The target was a DUF4160 domain-containing protein from Gammaproteobacteria, or possibly one domain of it. The site lay where a short loop meets a largely nonpolar helical surface, and the binder was a nanobody of 118 residues.

Target sequence: MPASIVSPPVFLSSAMVALVQWLHYTVPMPTISRLQNCTITMYAADHQPPHFHVRMRDGREALIVIDTLSVLSGSIKPRELAEALAWAGANIPTLTAKWQELNP

Starting nanobody: QVQLVESGGGLVQPGGSLRLSCVASGFTDDSSATNWFRQAPGKEREFVAGVVALYDVPYYADSVKGRFTVSRDDAKNTVYLQMNSLKPEDTGVYYCKRYDSSLRRHLWGQGTQVTVSS

Predicted complex (target, then binder):
């Protein structure tokens, strides 16, 4: 397969990479807040009850019920959730509105 | 009747201490967080501190860390806010807030006034 595949495919490969990147973001997954130790995210078309995700830098995750701030599931020790819980306690109306926007 | 009742507010000098109580009655689910908010005249309510009862995990706004402590007495269905090293900017009406799963809404207490002044 000789050099004819090199020049034009390089430009088309860049456009194809961009297109594939955009297609992979078809499901909304906004970051609601970036905190010092974790990020707060929320998915569209997610299951009940209304919840948000806490993602640690090491990849651990917890799902927290918006209204109760109780852990629905996950592997993060409760004492490591204090930053996320403090933010969430101050921002329940924001989380509720975002849930309704993403999960009508 | 599901309700929250705050008490313990008062007039105190800067540097002083107060302990607020939030007594819950009628809640069917005791796993929900209890959150403290405060409202100064002419301002929006702002978050102060909270605790998730199921895990006994307290959390605080940056403005009160190290000065305020949240604690619980489950036998009395009470959450406390111990406020130390009080400053004039801590002045306001303090409310507790908790979700009730049977009513499917957040409930607020009536509030208790805290005044920090010389």
């Amino acid at each position: 397969m000789p050099a004819s595949i090199v020049s034009p495919p390089v430009f088309l490969s860049s456009a194809m990479v961009a297109l594939v990147q955009w297609l992979h973001y078809t499901v909304p997954m906004p970051t609601i807040s970036r905190l010092q130790n974790c990020t707060i995210t929320m998915y569209a078309a997610d299951h009940q009850p209304p919840h948000f995700h806490v993602r640690m830098r090491d990849g651990r995750e917890a799902l927290i019920v918006i209204d109760t701030l109780s852990v629905l599931s996950g592997s993060i020790k409760p004492r490591e959730l204090a930053e996320a819980l403090a933010w969430a306690g101050a921002n329940i109306p924001t989380l509720t509105a975002k849930w309704q926007e993403l999960n009508p | 009747q599901v309700q929250l009742v705050e008490s313990g507010g008062g007039l105190v000098q800067p540097g002083g201490s107060l302990r607020l109580s939030c007594v819950a009655s009628g809640f069917t689910d005791d796993s929900s967080a209890t959150n403290w908010f405060r409202q100064a005249p002419g301002k929006e309510r702002e978050f102060v501190a909270g605790v998730v009862a199921l895990y006994d995990v307290p959390y605080y706004a940056d403005s009160v860390k190290g000065r305020f402590t949240v604690s619980r007495d489950d036998a009395k269905n009470t959450v406390y806010l111990q406020m130390n090293s009080l400053k004039p900017e801590d002045t306001g009406v303090y409310y507790c807030k908790r979700y009730d799963s049977s009513l499917r809404r957040h409930l607020w207490g009536q509030g208790t006034q805290v005044t920090v002044s010389s």

Nothing was measured here: every structure and every effect came from prediction. Residues are numbered sequentially along each chain, not by an antibody scheme.

The target's loop ran from D67 to V71, and its helical surface from P78 to I92. At the start, the nanobody's CDR1 and CDR3 met mainly the loop, while CDR2 and framework residue F47 lay mostly against the helical surface. Each mutant carried one swap and was compared with the template, the best design up to that point.

H106->Q, in CDR3, scored about level with the template. Histidine had hydrogen-bonded to the target's D67 and packed against both D67 and I92. Glutamine gave up the packing and bonded to the backbone of D67 instead. Either polar side chain apparently served, and histidine was kept.

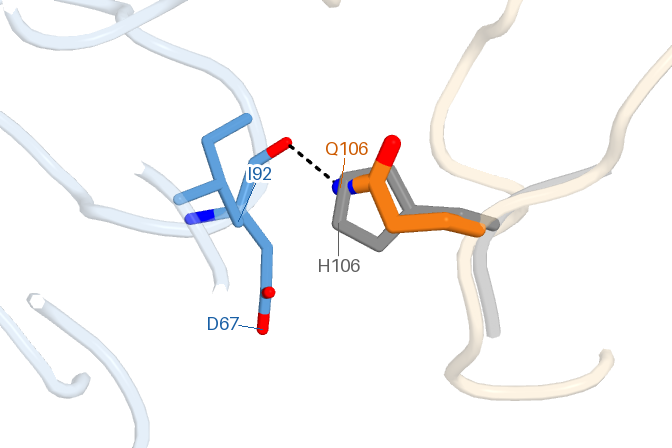
H106->Q near the target's D67 and I92, with the old side chain gray, the new one orange and target residues blue. Dashes in these pictures mark polar contacts in a single prediction; the text goes by what most predictions agree on, which may be fewer bonds.

A53->G, in CDR2, scored far below the template and could not be placed reliably on the target. The alanine had made no steady contact, so the contacts offered no explanation. Glycine allows the backbone more freedom and may have loosened CDR2.

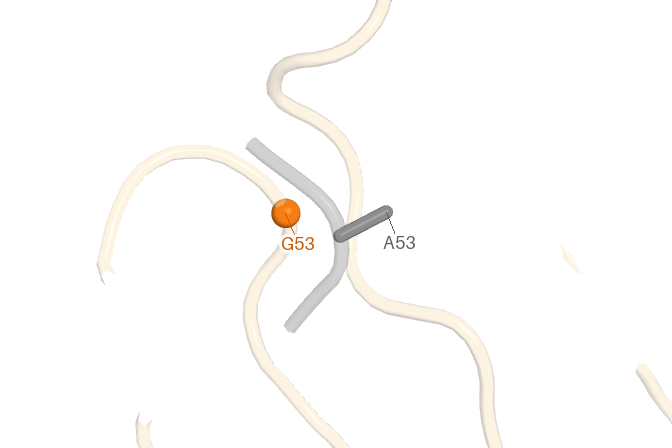
A53->G, with no target residue close enough to be drawn.

With Y99->G, in CDR3, the modelled interface deteriorated sharply. The tyrosine had rested against the target's D67 and T68, and without it no dependable binding arrangement emerged. The ring probably supplied needed cover for this end of the target loop, although extra backbone flexibility may also have hurt.

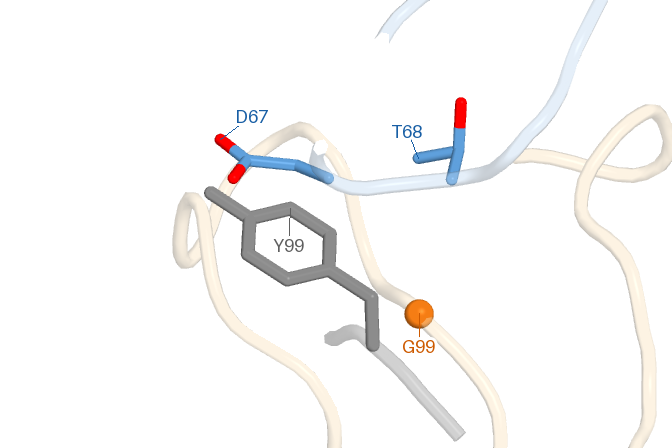
Y99->G beside the target's D67 and T68.

V52->T, in CDR2, scored above the template and replaced it. Threonine has valine's branched shape, with a hydroxyl in place of one methyl, and it packed against the same target residues, L69 and L85. The nanobody shifted, however: its Y59 gained the target's G89, while F47 lost A86 and G89, and Y55 lost V71. The hydroxyl made no new bond to the target, so the benefit may have come from this reseating.

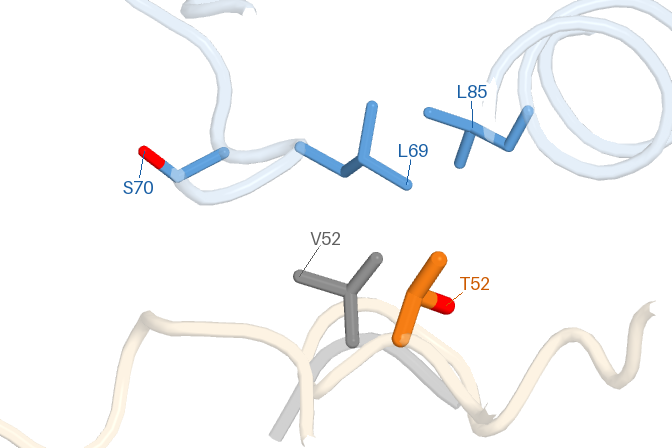
V52->T among the target's L69, S70 and L85.

Y55->A, also in CDR2, was far superior by the score and became the template, now V52->T + Y55->A. Alanine still packed on the target's P78, as tyrosine had. In addition, the nanobody's L54 now reached P78 and L85, and its Y59 reached A90. The bulky ring had probably kept CDR2 from settling against the helical surface.

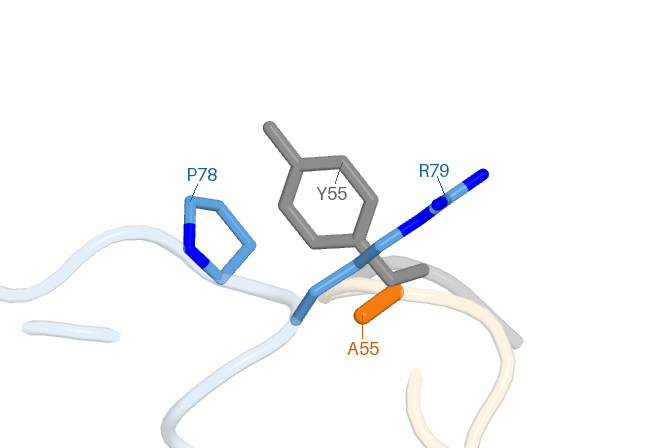
Y55->A next to the target's P78 and R79.

When A55->F put a ring back, the modelled interface deteriorated greatly. Contact with the target's P78 survived, but the nanobody's A33 lost L69, its L54 lost L85 and its Y59 lost A90. Since phenylalanine lacks tyrosine's hydroxyl, bulk was the likely fault in both.

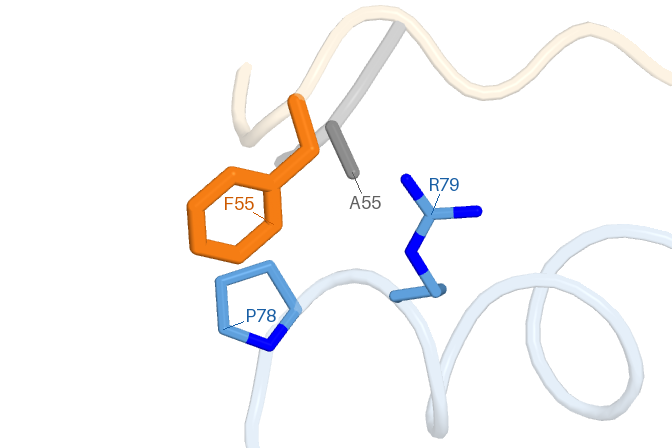
A55->F next to the target's P78 and R79.

A33->V, in CDR1, was far inferior by the score, leaving the nanobody's placement uncertain. Alanine had formed a backbone-to-backbone hydrogen bond with the target's T68 and packed against L69. Such a bond holds two chains close together, and there may have been no room for valine's two extra methyls.

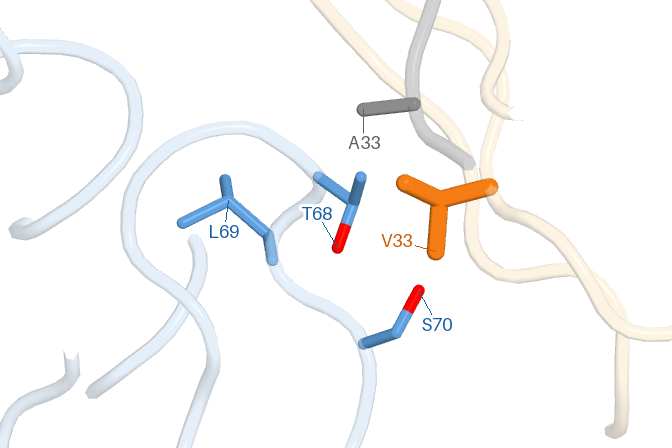
A33->V facing the target's T68, L69 and S70.

A55->G scored far below the template. Where alanine had packed on the target's P78, glycine only grazed it, and the nanobody's Y59 lost A90. Smallness alone was therefore not enough. The methyl probably provided a useful nonpolar contact, steadied the CDR2 backbone, or both.

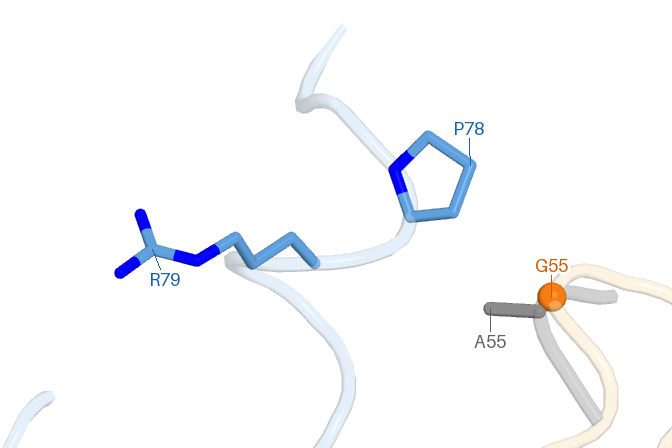
A55->G next to the target's P78 and R79.

The modelled interface deteriorated severely with Y59->M, in CDR2, and no convincing complex was predicted. In the template, tyrosine spanned the target's L69, A86, G89 and A90. Alanine and glycine leave a shallow surface on a helix, which a flat, rigid ring plausibly covered better than a flexible methionine could.

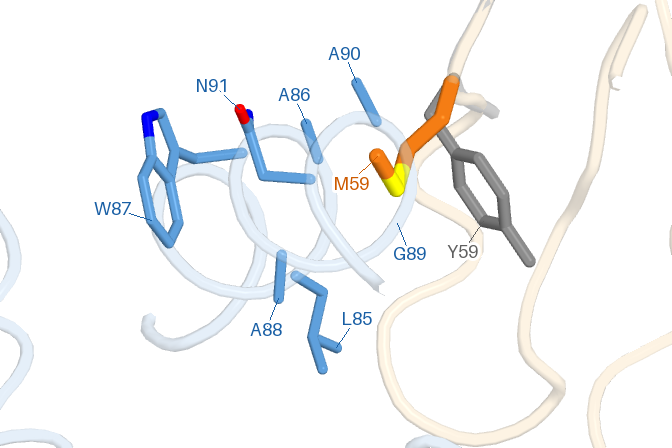
Y59->M, overlaid on the template's pose, near the target's L85, A86, G89 and A90.

L54->N, in CDR2, was inferior by the score. Leucine had packed against the target's V71, P78 and L85, whereas asparagine merely brushed all three, and the nanobody's Y59 lost A90. The neutral amide seemed to surrender nonpolar contact without gaining a bond in return.

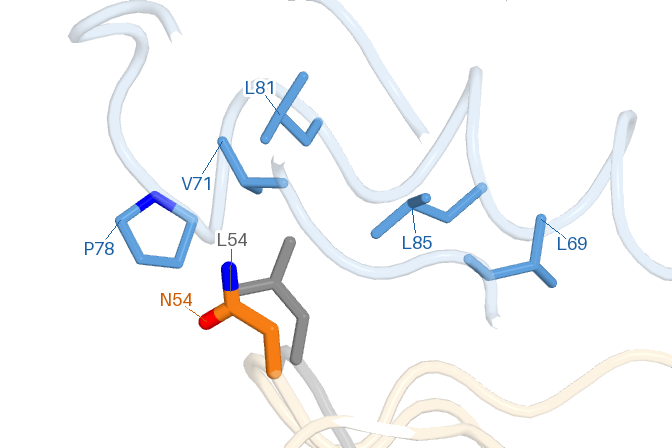
L54->N among the target's V71, P78 and L85.

L54->I left the score essentially unchanged, and leucine stayed. Isoleucine kept the target's P78 and L85 and exchanged V71 for S70, so the two isomers appeared to offer comparable packing. The nanobody's Y59 again lost A90, which suggested that this contact mattered little by itself.

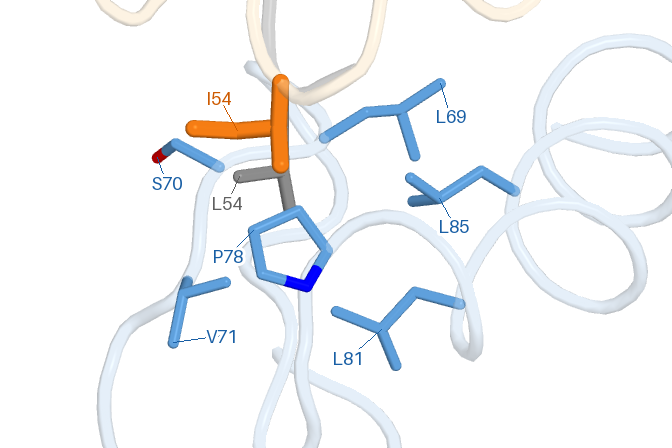
L54->I among the target's S70, V71, P78 and L85.

A55->L scored far below the template. Leucine kept alanine's contact with the target's P78 and added R79, but the nanobody's L54 lost V71, its Y99 came off D67, and its H106 lost the hydrogen bond to D67. A larger side chain here apparently disturbed the fit as far away as CDR3, outweighing the local gain.

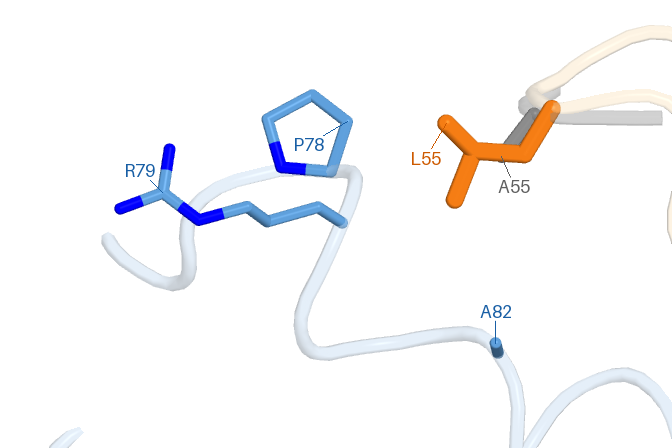
A55->L near the target's P78, R79 and A82.

V57->W, in CDR2, proved far inferior by the score and yielded no trustworthy placement. Valine had sat against the target's A82, L85 and A86, along one face of a helix. The much larger indole probably could not fit there without pushing the chains apart.

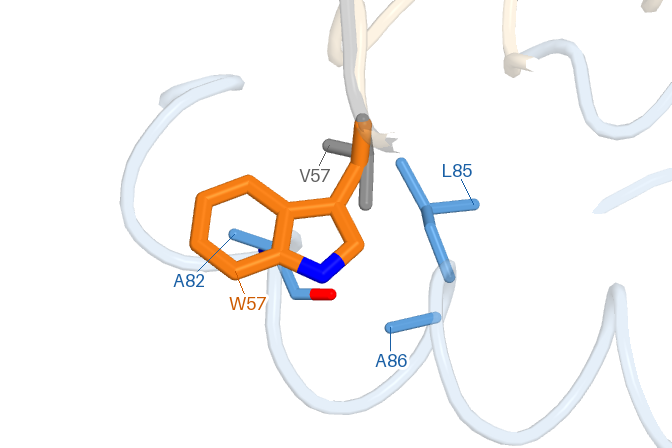
V57->W, overlaid on the template's pose, against the target's A82, L85 and A86.

With A33->S the modelled interface deteriorated, though less than with valine. Serine preserved the backbone pairing with the target's T68 and added a second hydrogen bond to that residue's backbone. Yet the packing on L69 disappeared, as did the hold of the nanobody's Y99 on D67 and the bond from its H106 to D67. The extra bond evidently did not repay these losses.

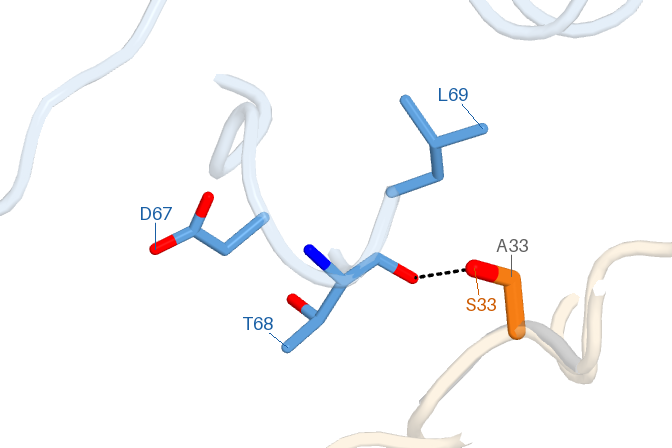
A33->S facing the target's D67, T68 and L69.

A33->N scored far below the template, with no reliable arrangement of the two chains. Asparagine is both larger and more polar than alanine, and it probably suited neither the tight approach to the target's T68 nor the nonpolar contact with L69.

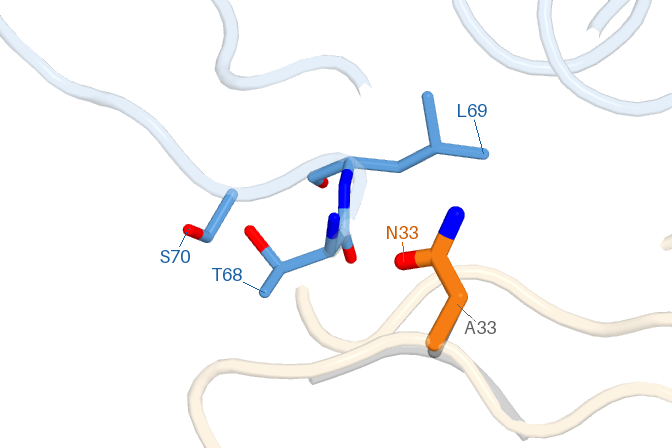
A33->N, overlaid on the template's pose, facing the target's T68, L69 and S70.

Y59->T was far inferior by the score, and its position on the target remained unresolved. Threonine retained a hydroxyl but was presumably too short to reach from the target's L69 to A86, G89 and A90. Taken with methionine, it pointed to the broad ring as tyrosine's useful feature.

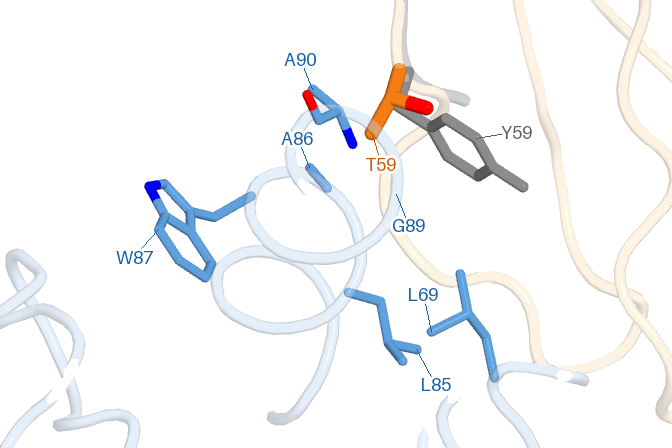
Y59->T, overlaid on the template's pose, near the target's L69, A86, G89 and A90.

T52->N made the modelled interface deteriorate drastically, and no credible complex remained. Threonine, like valine before it, had packed against the target's L69 and L85. Asparagine lacks their methyl groups and their branch close to the backbone, so this position seemed to accept polarity only within that compact shape.

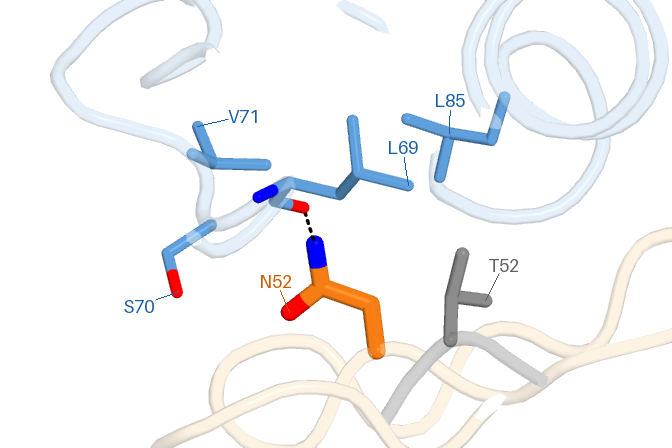
T52->N among the target's L69, S70, V71 and L85.

A33->H scored far below the template and likewise gave no dependable placement. An imidazole ring probably crowded the spot where alanine paired with the target's T68 and touched L69. Every replacement tried here was larger than alanine, and serine, the smallest, cost least.

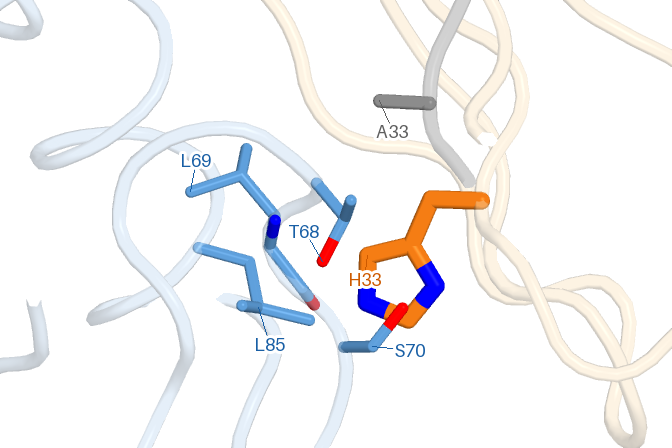
A33->H facing the target's T68, L69, S70 and L85.

L54->D was superior by the score and became the template. Aspartate gave up leucine's packing on the target's V71, P78 and L85, lying against S70 and hydrogen-bonding to the backbone of V71 instead. The nanobody shifted: its F47 came onto the target's A86, G89 and A90, while T52 and Y59 left L69, and V57 left A86. A carboxylate accepts hydrogen bonds more strongly than an amide, which may explain why aspartate found a backbone partner where asparagine had not. The effect of that bond could not be separated from that of the shift.

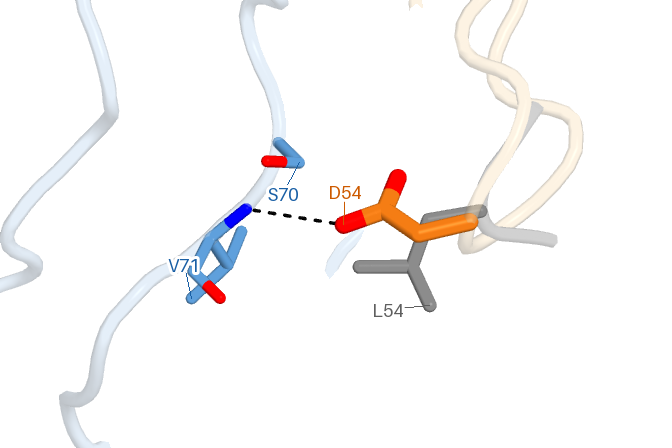
L54->D beside the target's S70 and V71, with the leucine-bearing binder overlaid on the mutant's pose.

The best design overall carried V52->T + L54->D + Y55->A, all in CDR2. It scored far above the starting nanobody, and its interface was predicted with confidence.

Final nanobody: QVQLVESGGGLVQPGGSLRLSCVASGFTDDSSATNWFRQAPGKEREFVAGVTADADVPYYADSVKGRFTVSRDDAKNTVYLQMNSLKPEDTGVYYCKRYDSSLRRHLWGQGTQVTVSS

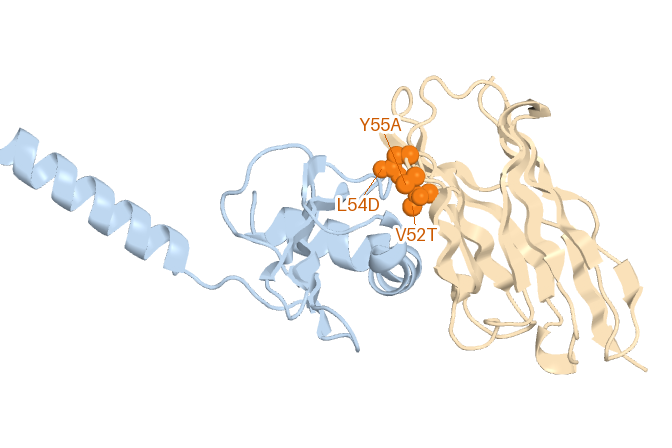
The whole final complex, with the target pale blue, the binder pale orange and the side chains that differ from the start as orange spheres.

Along the target's loop, the predictions favored alanine at nanobody position 33, close enough to pair backbones with T68 and pack on L69. They favored tyrosine over glycine at 99, against the target's D67, and accepted histidine or glutamine at 106 as a hydrogen-bond partner for that residue. At 54 they preferred aspartate, bonded to the target's V71 backbone, with leucine or isoleucine next and asparagine behind.

On the helical surface, they favored compact side chains: threonine at nanobody position 52 against the target's L85, alanine at 55 against P78, and valine at 57 against P78, R79, A82 and L85. Broad coverage came from the nanobody's Y59, over A82, L85 and A86, and its F47, over A86, G89 and A90, although F47 was never varied.

The predictions argued against anything larger than alanine at nanobody position 33, bulk at 55 or 57, asparagine at 52, loss of the ring at 59, and glycine at 53, 55 or 99. An added contact or hydrogen bond was favored only when the rest of the modelled interface still fitted well around it.